Q: The target is bacterial 2-iminobutanoate/2-iminopropanoate deaminase: MKEVIATPNAPQAIGPYSQARMFGDYLFTSGQIAIDPRTGEVVAGGIEAQSVQVMENLRQVLLAGGMSFDDVVKTTVFITNMDDFAAVNEVYGRYFTGKLPARSCVGVANLPKGVLVEIEVIAGSHSK

The starting binder is an antibody Fv: VH: EVQLVESGAEVKKPGSSVKVSCKASGYEFENYVMHWVRQAPGQGLEWMGGIVIVRDRAYYAQKFQGRVTITADESTSTAYMELSSLRSEDTAVYYCARLEYLPWDNEGVWGQGTTVTVSS VL: QSALTQPASVSGSLGQSVTISCTGTSSDVVKIKLVSWYQQHPGKAPNLMIYESYRASGVSNRFSGSKSGNTASLTISGLQAEDEADYYCSSEGGKFSYVFGGGTKLTVL

Where do they meet?

A: Along the target helix bearing Glu56, Arg59 and Leu63, and around nearby Asn9, Arg38, Gly66 and Thr97. Numbering runs sequentially along each chain. All structures and binding outcomes here are computed predictions, not measurements.

Q: What happens to binding with histidines in place of heavy-chain Glu100 and Tyr101, and lysine in place of light-chain Leu34?

A: It is predicted to get far weaker. Originally, both heavy-chain residues meet target Arg59, and the leucine rests against target Tyr95. The mutant cannot be placed reliably, but removing an acid beside arginine may contribute.

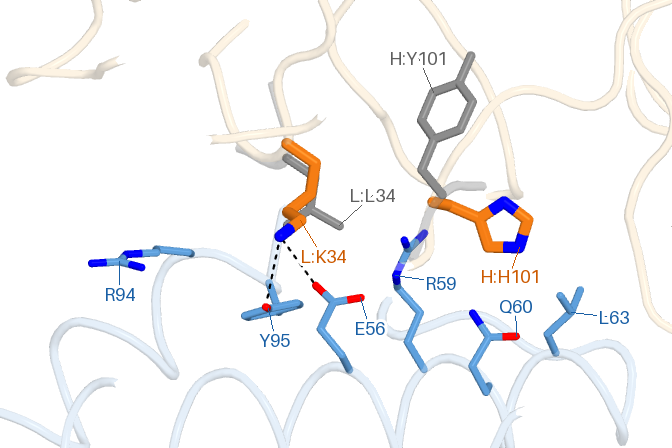
Lysine in place of light-chain Leu34 and histidine in place of heavy-chain Tyr101, old side chains gray and new orange, with target residues including Arg59 and Tyr95 blue. Throughout, dashed lines are the polar contacts of just the one model drawn; only those that persist from model to model count as bonds in the text.

Q: Does it help or hurt to put isoleucine in place of heavy-chain Asn31, glutamine in place of heavy-chain Arg55 and valine in place of light-chain Leu34?

A: It hurts predicted binding. Isoleucine only grazes the target, valine keeps target Tyr95, and glutamine adds a hydrogen bond to target Gly65's backbone. However, CDR-H3 loses packing against target Gln53, Glu56 and Gln60, which may outweigh that bond.

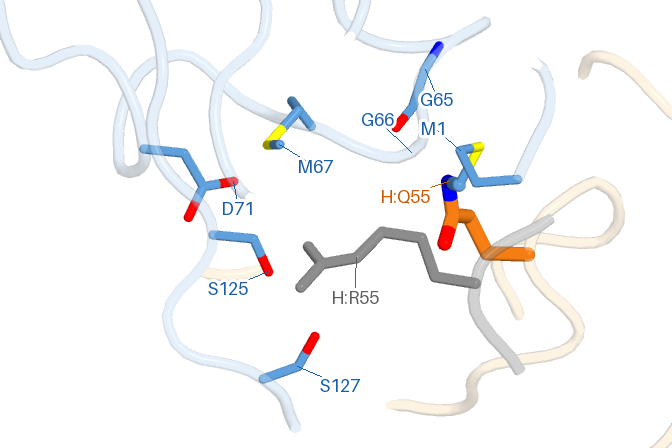
Glutamine in place of heavy-chain Arg55, near target Met1, Gly65 and Gly66.

Q: True or false: leucine in place of heavy-chain Arg55, with glutamate in place of light-chain Tyr51, beats the best design so far.

A: False, it is expected to do far worse, with no dependable pose. The arginine's packing on target Met1 and Gly66 is at stake, as are the tyrosine's hydrogen bonds to target Glu56 and Arg59. Glutamate might also repel Glu56.

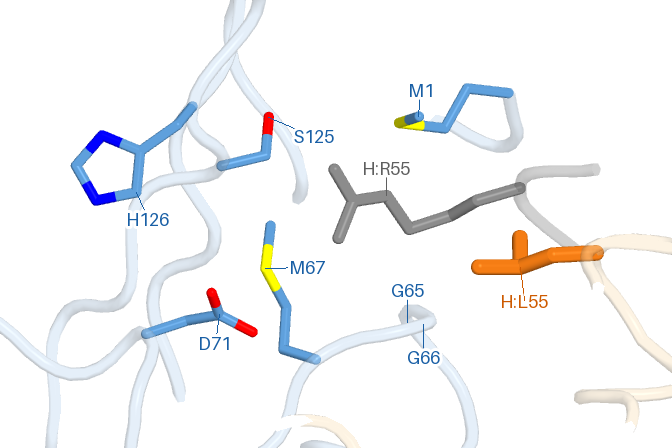
Leucine in place of heavy-chain Arg55, near target Met1 and Gly66.

Q: What happens with light-chain arginine in place of Tyr51, valine in place of Gly93 and alanine in place of Phe96?

A: Predicted binding drops sharply, and the pose is uncertain. The glycine only skims target Thr97, but the mutations also remove the hydrogen-bonding tyrosine and a ring covering target Leu63 and Gly66 through Ser68. Alanine is probably too small for that patch.

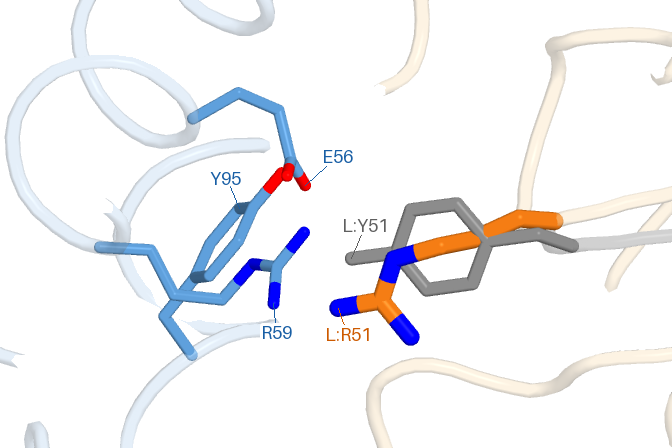
Arginine in place of light-chain Tyr51, near target Glu56 and Arg59.

Q: Say whether this hurts or helps: asparagine in place of heavy-chain Pro103, valine in place of heavy-chain Trp104 and tyrosine in place of light-chain Leu34.

A: Neither, by prediction, so the start stays. The binder shifts: both heavy-chain positions leave target Glu56 and hydrogen-bond to target Asn9, while the light-chain position trades target Tyr95 for Arg59. Gains, including a salt bridge to target Lys2, seem to balance losses.

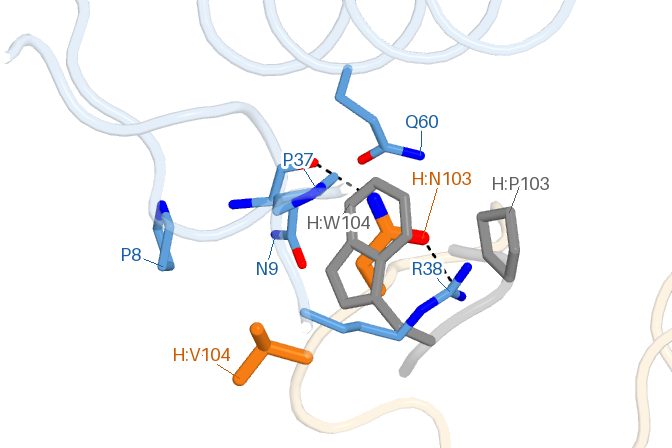
Valine in place of heavy-chain Trp104 and asparagine in place of Pro103, near target Asn9 and Pro37, with the old binder overlaid on the new pose.

Q: True or false: binding improves with tryptophan in place of heavy-chain Glu100, glutamine in place of light-chain Lys33 and serine in place of light-chain Phe96.

A: False, it is modelled as far weaker. The original glutamate meets target Arg59, the lysine bonds to the backbone of the target's own Phe96, and the binder's ring covers target Leu63. No trustworthy pose shows what replaces these contacts.

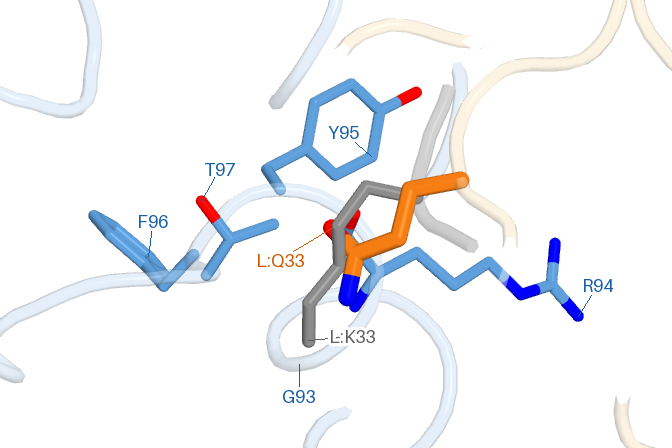
Glutamine in place of light-chain Lys33, near target Phe96 and Thr97.

Q: What if we put threonine in place of heavy-chain Arg55, glutamate in place of heavy-chain Trp104 and glutamine in place of light-chain Lys33?

A: Computed binding gets much weaker, with no settled pose. All three original residues touch the target, the tryptophan spanning its Pro37, Arg38, Gln53 and Glu56. An acid may substitute poorly for that broad ring.

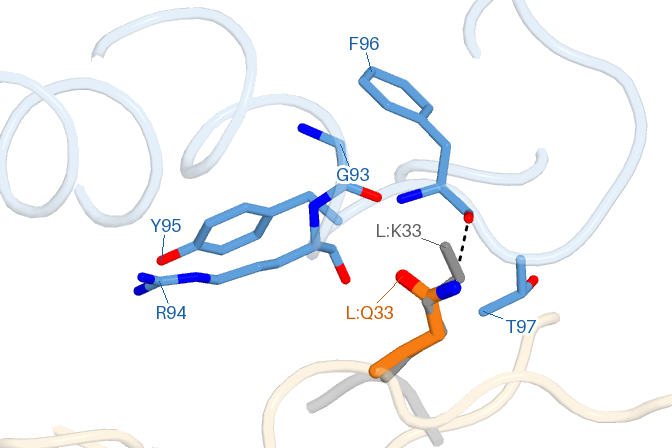
Glutamine in place of light-chain Lys33, beside target Tyr95, Phe96 and Thr97.

Q: Do heavy-chain histidine in place of Tyr32, isoleucine in place of Tyr101 and glutamate in place of Asp105 hurt or help?

A: They help predicted binding, making this the best design so far. The contacts don't explain why: histidine loses a hydrogen bond to target Asn9, isoleucine keeps the backbone bond to target Arg59, and glutamate only brushes the target.

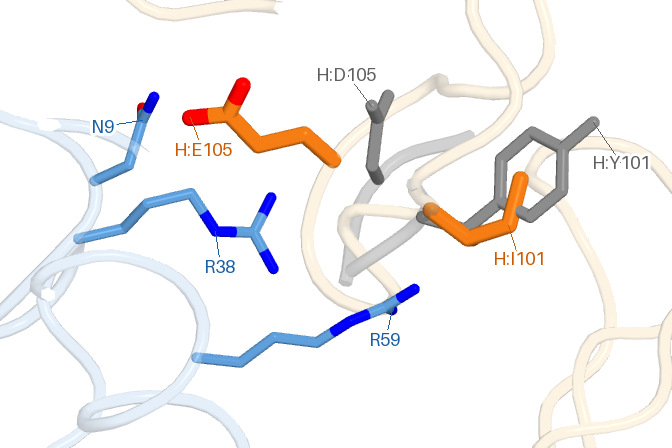
Isoleucine in place of heavy-chain Tyr101 and glutamate in place of Asp105, near target Asn9, Arg38 and Arg59.

Q: True or false: that design improves with methionine in place of heavy-chain Val54, tyrosine in place of light-chain Lys31 and glutamine in place of light-chain Phe96.

A: False, the prediction is far worse. Methionine sits closer against target Ala64 and Gly65, and tyrosine finds no lasting contact. Glutamine gives up the ring's packing around target Leu63 and Met67, plausibly the main cost.

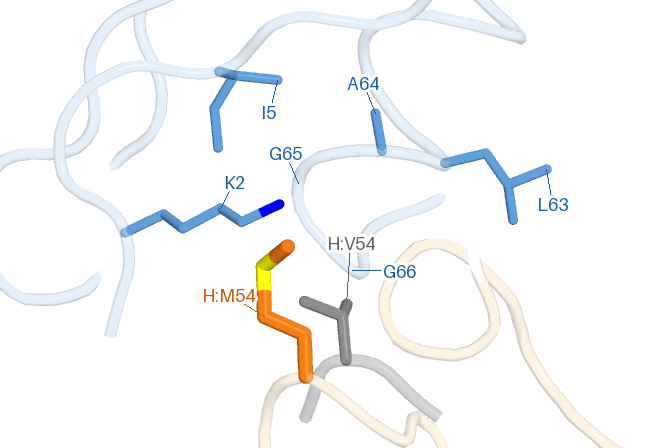
Methionine in place of heavy-chain Val54, near target Ala64 and Gly65.

Q: What happens with tyrosine in place of heavy-chain Ile101, aspartate in place of heavy-chain Glu105 and isoleucine in place of light-chain Val30?

A: Predicted binding improves, so both reversions and the isoleucine carry forward, alongside heavy-chain His32. The tyrosine loses the backbone bond to target Arg59, and the other two make no steady contact. The benefit may be indirect: amid other gains and losses, heavy-chain Trp104 picks up target Asn9, and light-chain Leu34 reaches target Arg94.

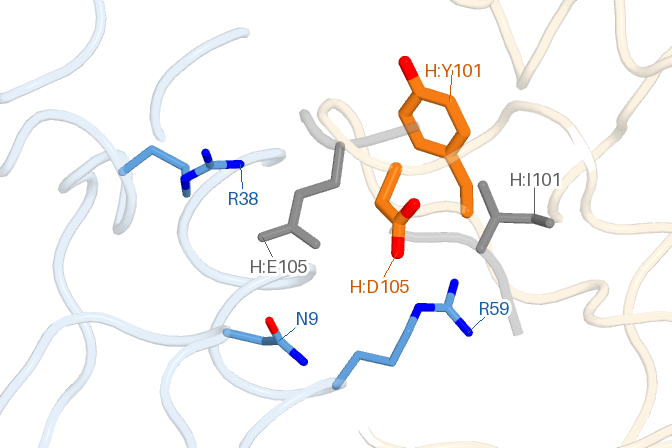
Tyrosine in place of heavy-chain Ile101 and aspartate in place of Glu105, near target Asn9, Arg38 and Arg59.

Q: Say whether tyrosine in place of heavy-chain Val52, with lysine in place of light-chain Tyr54, hurts or helps.

A: It hurts modelled binding badly, although the new tyrosine adds hydrogen bonds to the backbone of target Leu63 and Gly66. Lysine loses the packing on target Val52, and light-chain Glu52 loses its salt bridge to target Arg94, perhaps costing more than those bonds return.

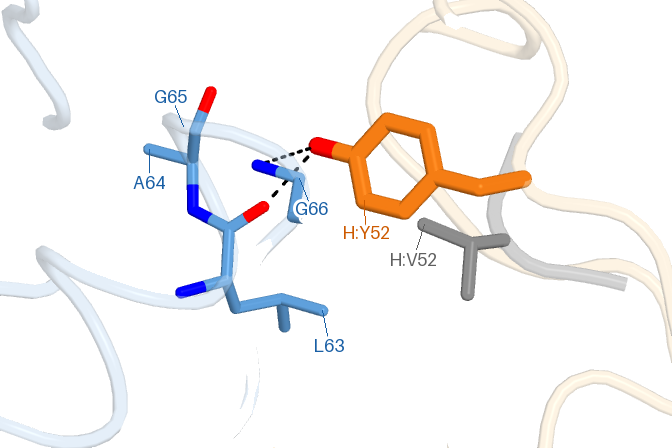
Tyrosine in place of heavy-chain Val52, near target Leu63 and Gly66.

Q: True or false: tryptophan in place of heavy-chain Arg55, with arginine in place of light-chain Tyr54, outperforms the best design so far.

A: True, it is predicted to, and both mutations stay. The old arginine meets target Met1, Gly65 and Gly66; tryptophan lies across Ala64 through Gly66 and bonds to Ala64's backbone. Such small residues probably welcome a flat ring. The new arginine keeps contact with target Val52 and may share the credit.

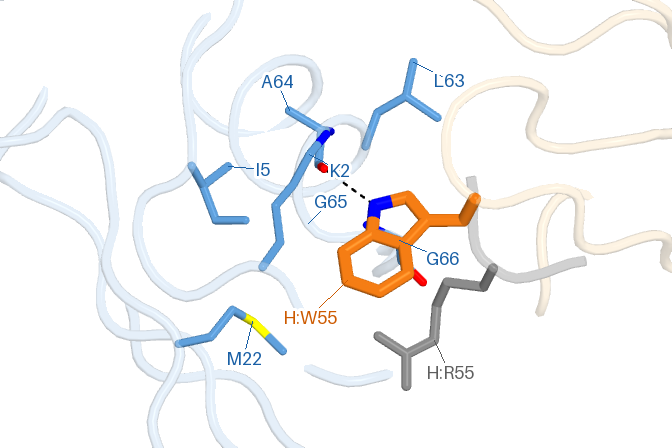
Tryptophan in place of heavy-chain Arg55, near target Ala64, Gly65 and Gly66.

Q: What happens with alanine in place of heavy-chain Val33, glutamate in place of light-chain Leu34 and glutamine in place of light-chain Phe96?

A: Expected binding gets far weaker, and no reliable pose emerges. The valine and phenylalanine both contact target Leu63, and the leucine meets target Arg94 and Tyr95. Smaller or polar replacements probably strip away that hydrophobic packing.

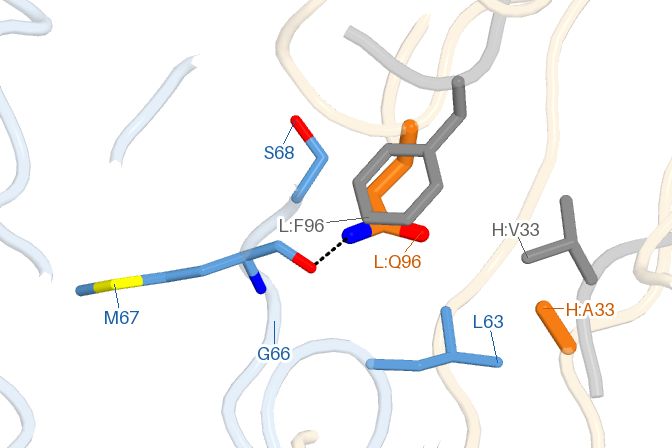
Glutamine in place of light-chain Phe96 and alanine in place of heavy-chain Val33, near target Leu63 and Met67.

Q: Does aspartate in place of heavy-chain Val52, with lysine in place of light-chain Gly94, hurt or help?

A: It hurts greatly in the prediction. Lysine gains packing on target Asp70, but heavy-chain positions 52 and 33 both lose their hold on target Leu63, a nonpolar surface that likely disfavors a charge.

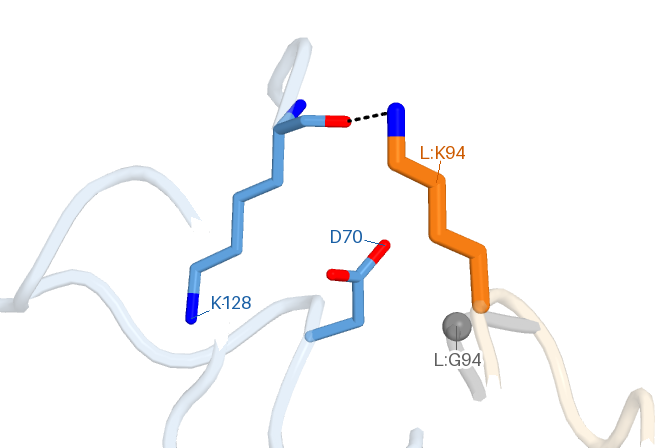
Lysine in place of light-chain Gly94, near target Asp70 and Lys128.

Q: True or false: heavy-chain glutamate in place of Tyr59, threonine in place of Tyr101 and serine in place of Pro103 make a better design.

A: False, it is predicted to underperform. Glutamate loses a faint contact with target Gly66, while threonine and serine loosen the packing at target Gln53 and Glu56. Small polar groups may cover this helix less well.

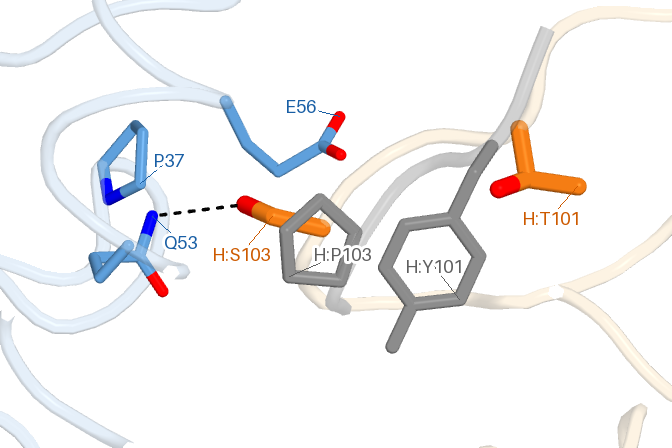
Serine in place of heavy-chain Pro103 and threonine in place of Tyr101, near target Gln53 and Glu56.

Q: Which design is best overall?

A: The one with heavy-chain His32 and Trp55 and light-chain Ile30 and Arg54. Its modelled interface is confident, and it is predicted to bind far better than the start: VH: EVQLVESGAEVKKPGSSVKVSCKASGYEFENHVMHWVRQAPGQGLEWMGGIVIVWDRAYYAQKFQGRVTITADESTSTAYMELSSLRSEDTAVYYCARLEYLPWDNEGVWGQGTTVTVSS VL: QSALTQPASVSGSLGQSVTISCTGTSSDVIKIKLVSWYQQHPGKAPNLMIYESRRASGVSNRFSGSKSGNTASLTISGLQAEDEADYYCSSEGGKFSYVFGGGTKLTVL

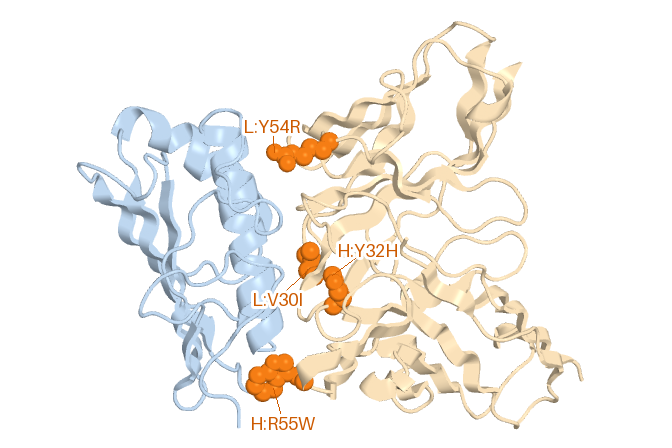
The final complex, target pale blue and binder pale orange, with side chains differing from the start as orange spheres.

Q: What does this target want from a binder?

A: The mutations come in groups, so individual roles are inferred. The predictions favor hydrophobic cover for target Leu63 from heavy-chain Val33 and Val52 and light-chain Phe96, and a flat ring at heavy-chain 55 over target Ala64 through Gly66. They also favor heavy-chain Tyr101 and Pro103 against the helix, with Trp104 on the neighboring loops.

Among polar contacts, they favor light-chain Tyr51 hydrogen-bonding to target Glu56 and Arg59, with light-chain Glu52, Glu92 and Lys95 pairing with target Arg94, Arg59 and Asp71, respectively. They disfavor small or polar residues at light-chain 96, charges at light-chain 34 or 51, bulk or charge at heavy-chain 52, and extra hydrogen bonds bought at the cost of packing.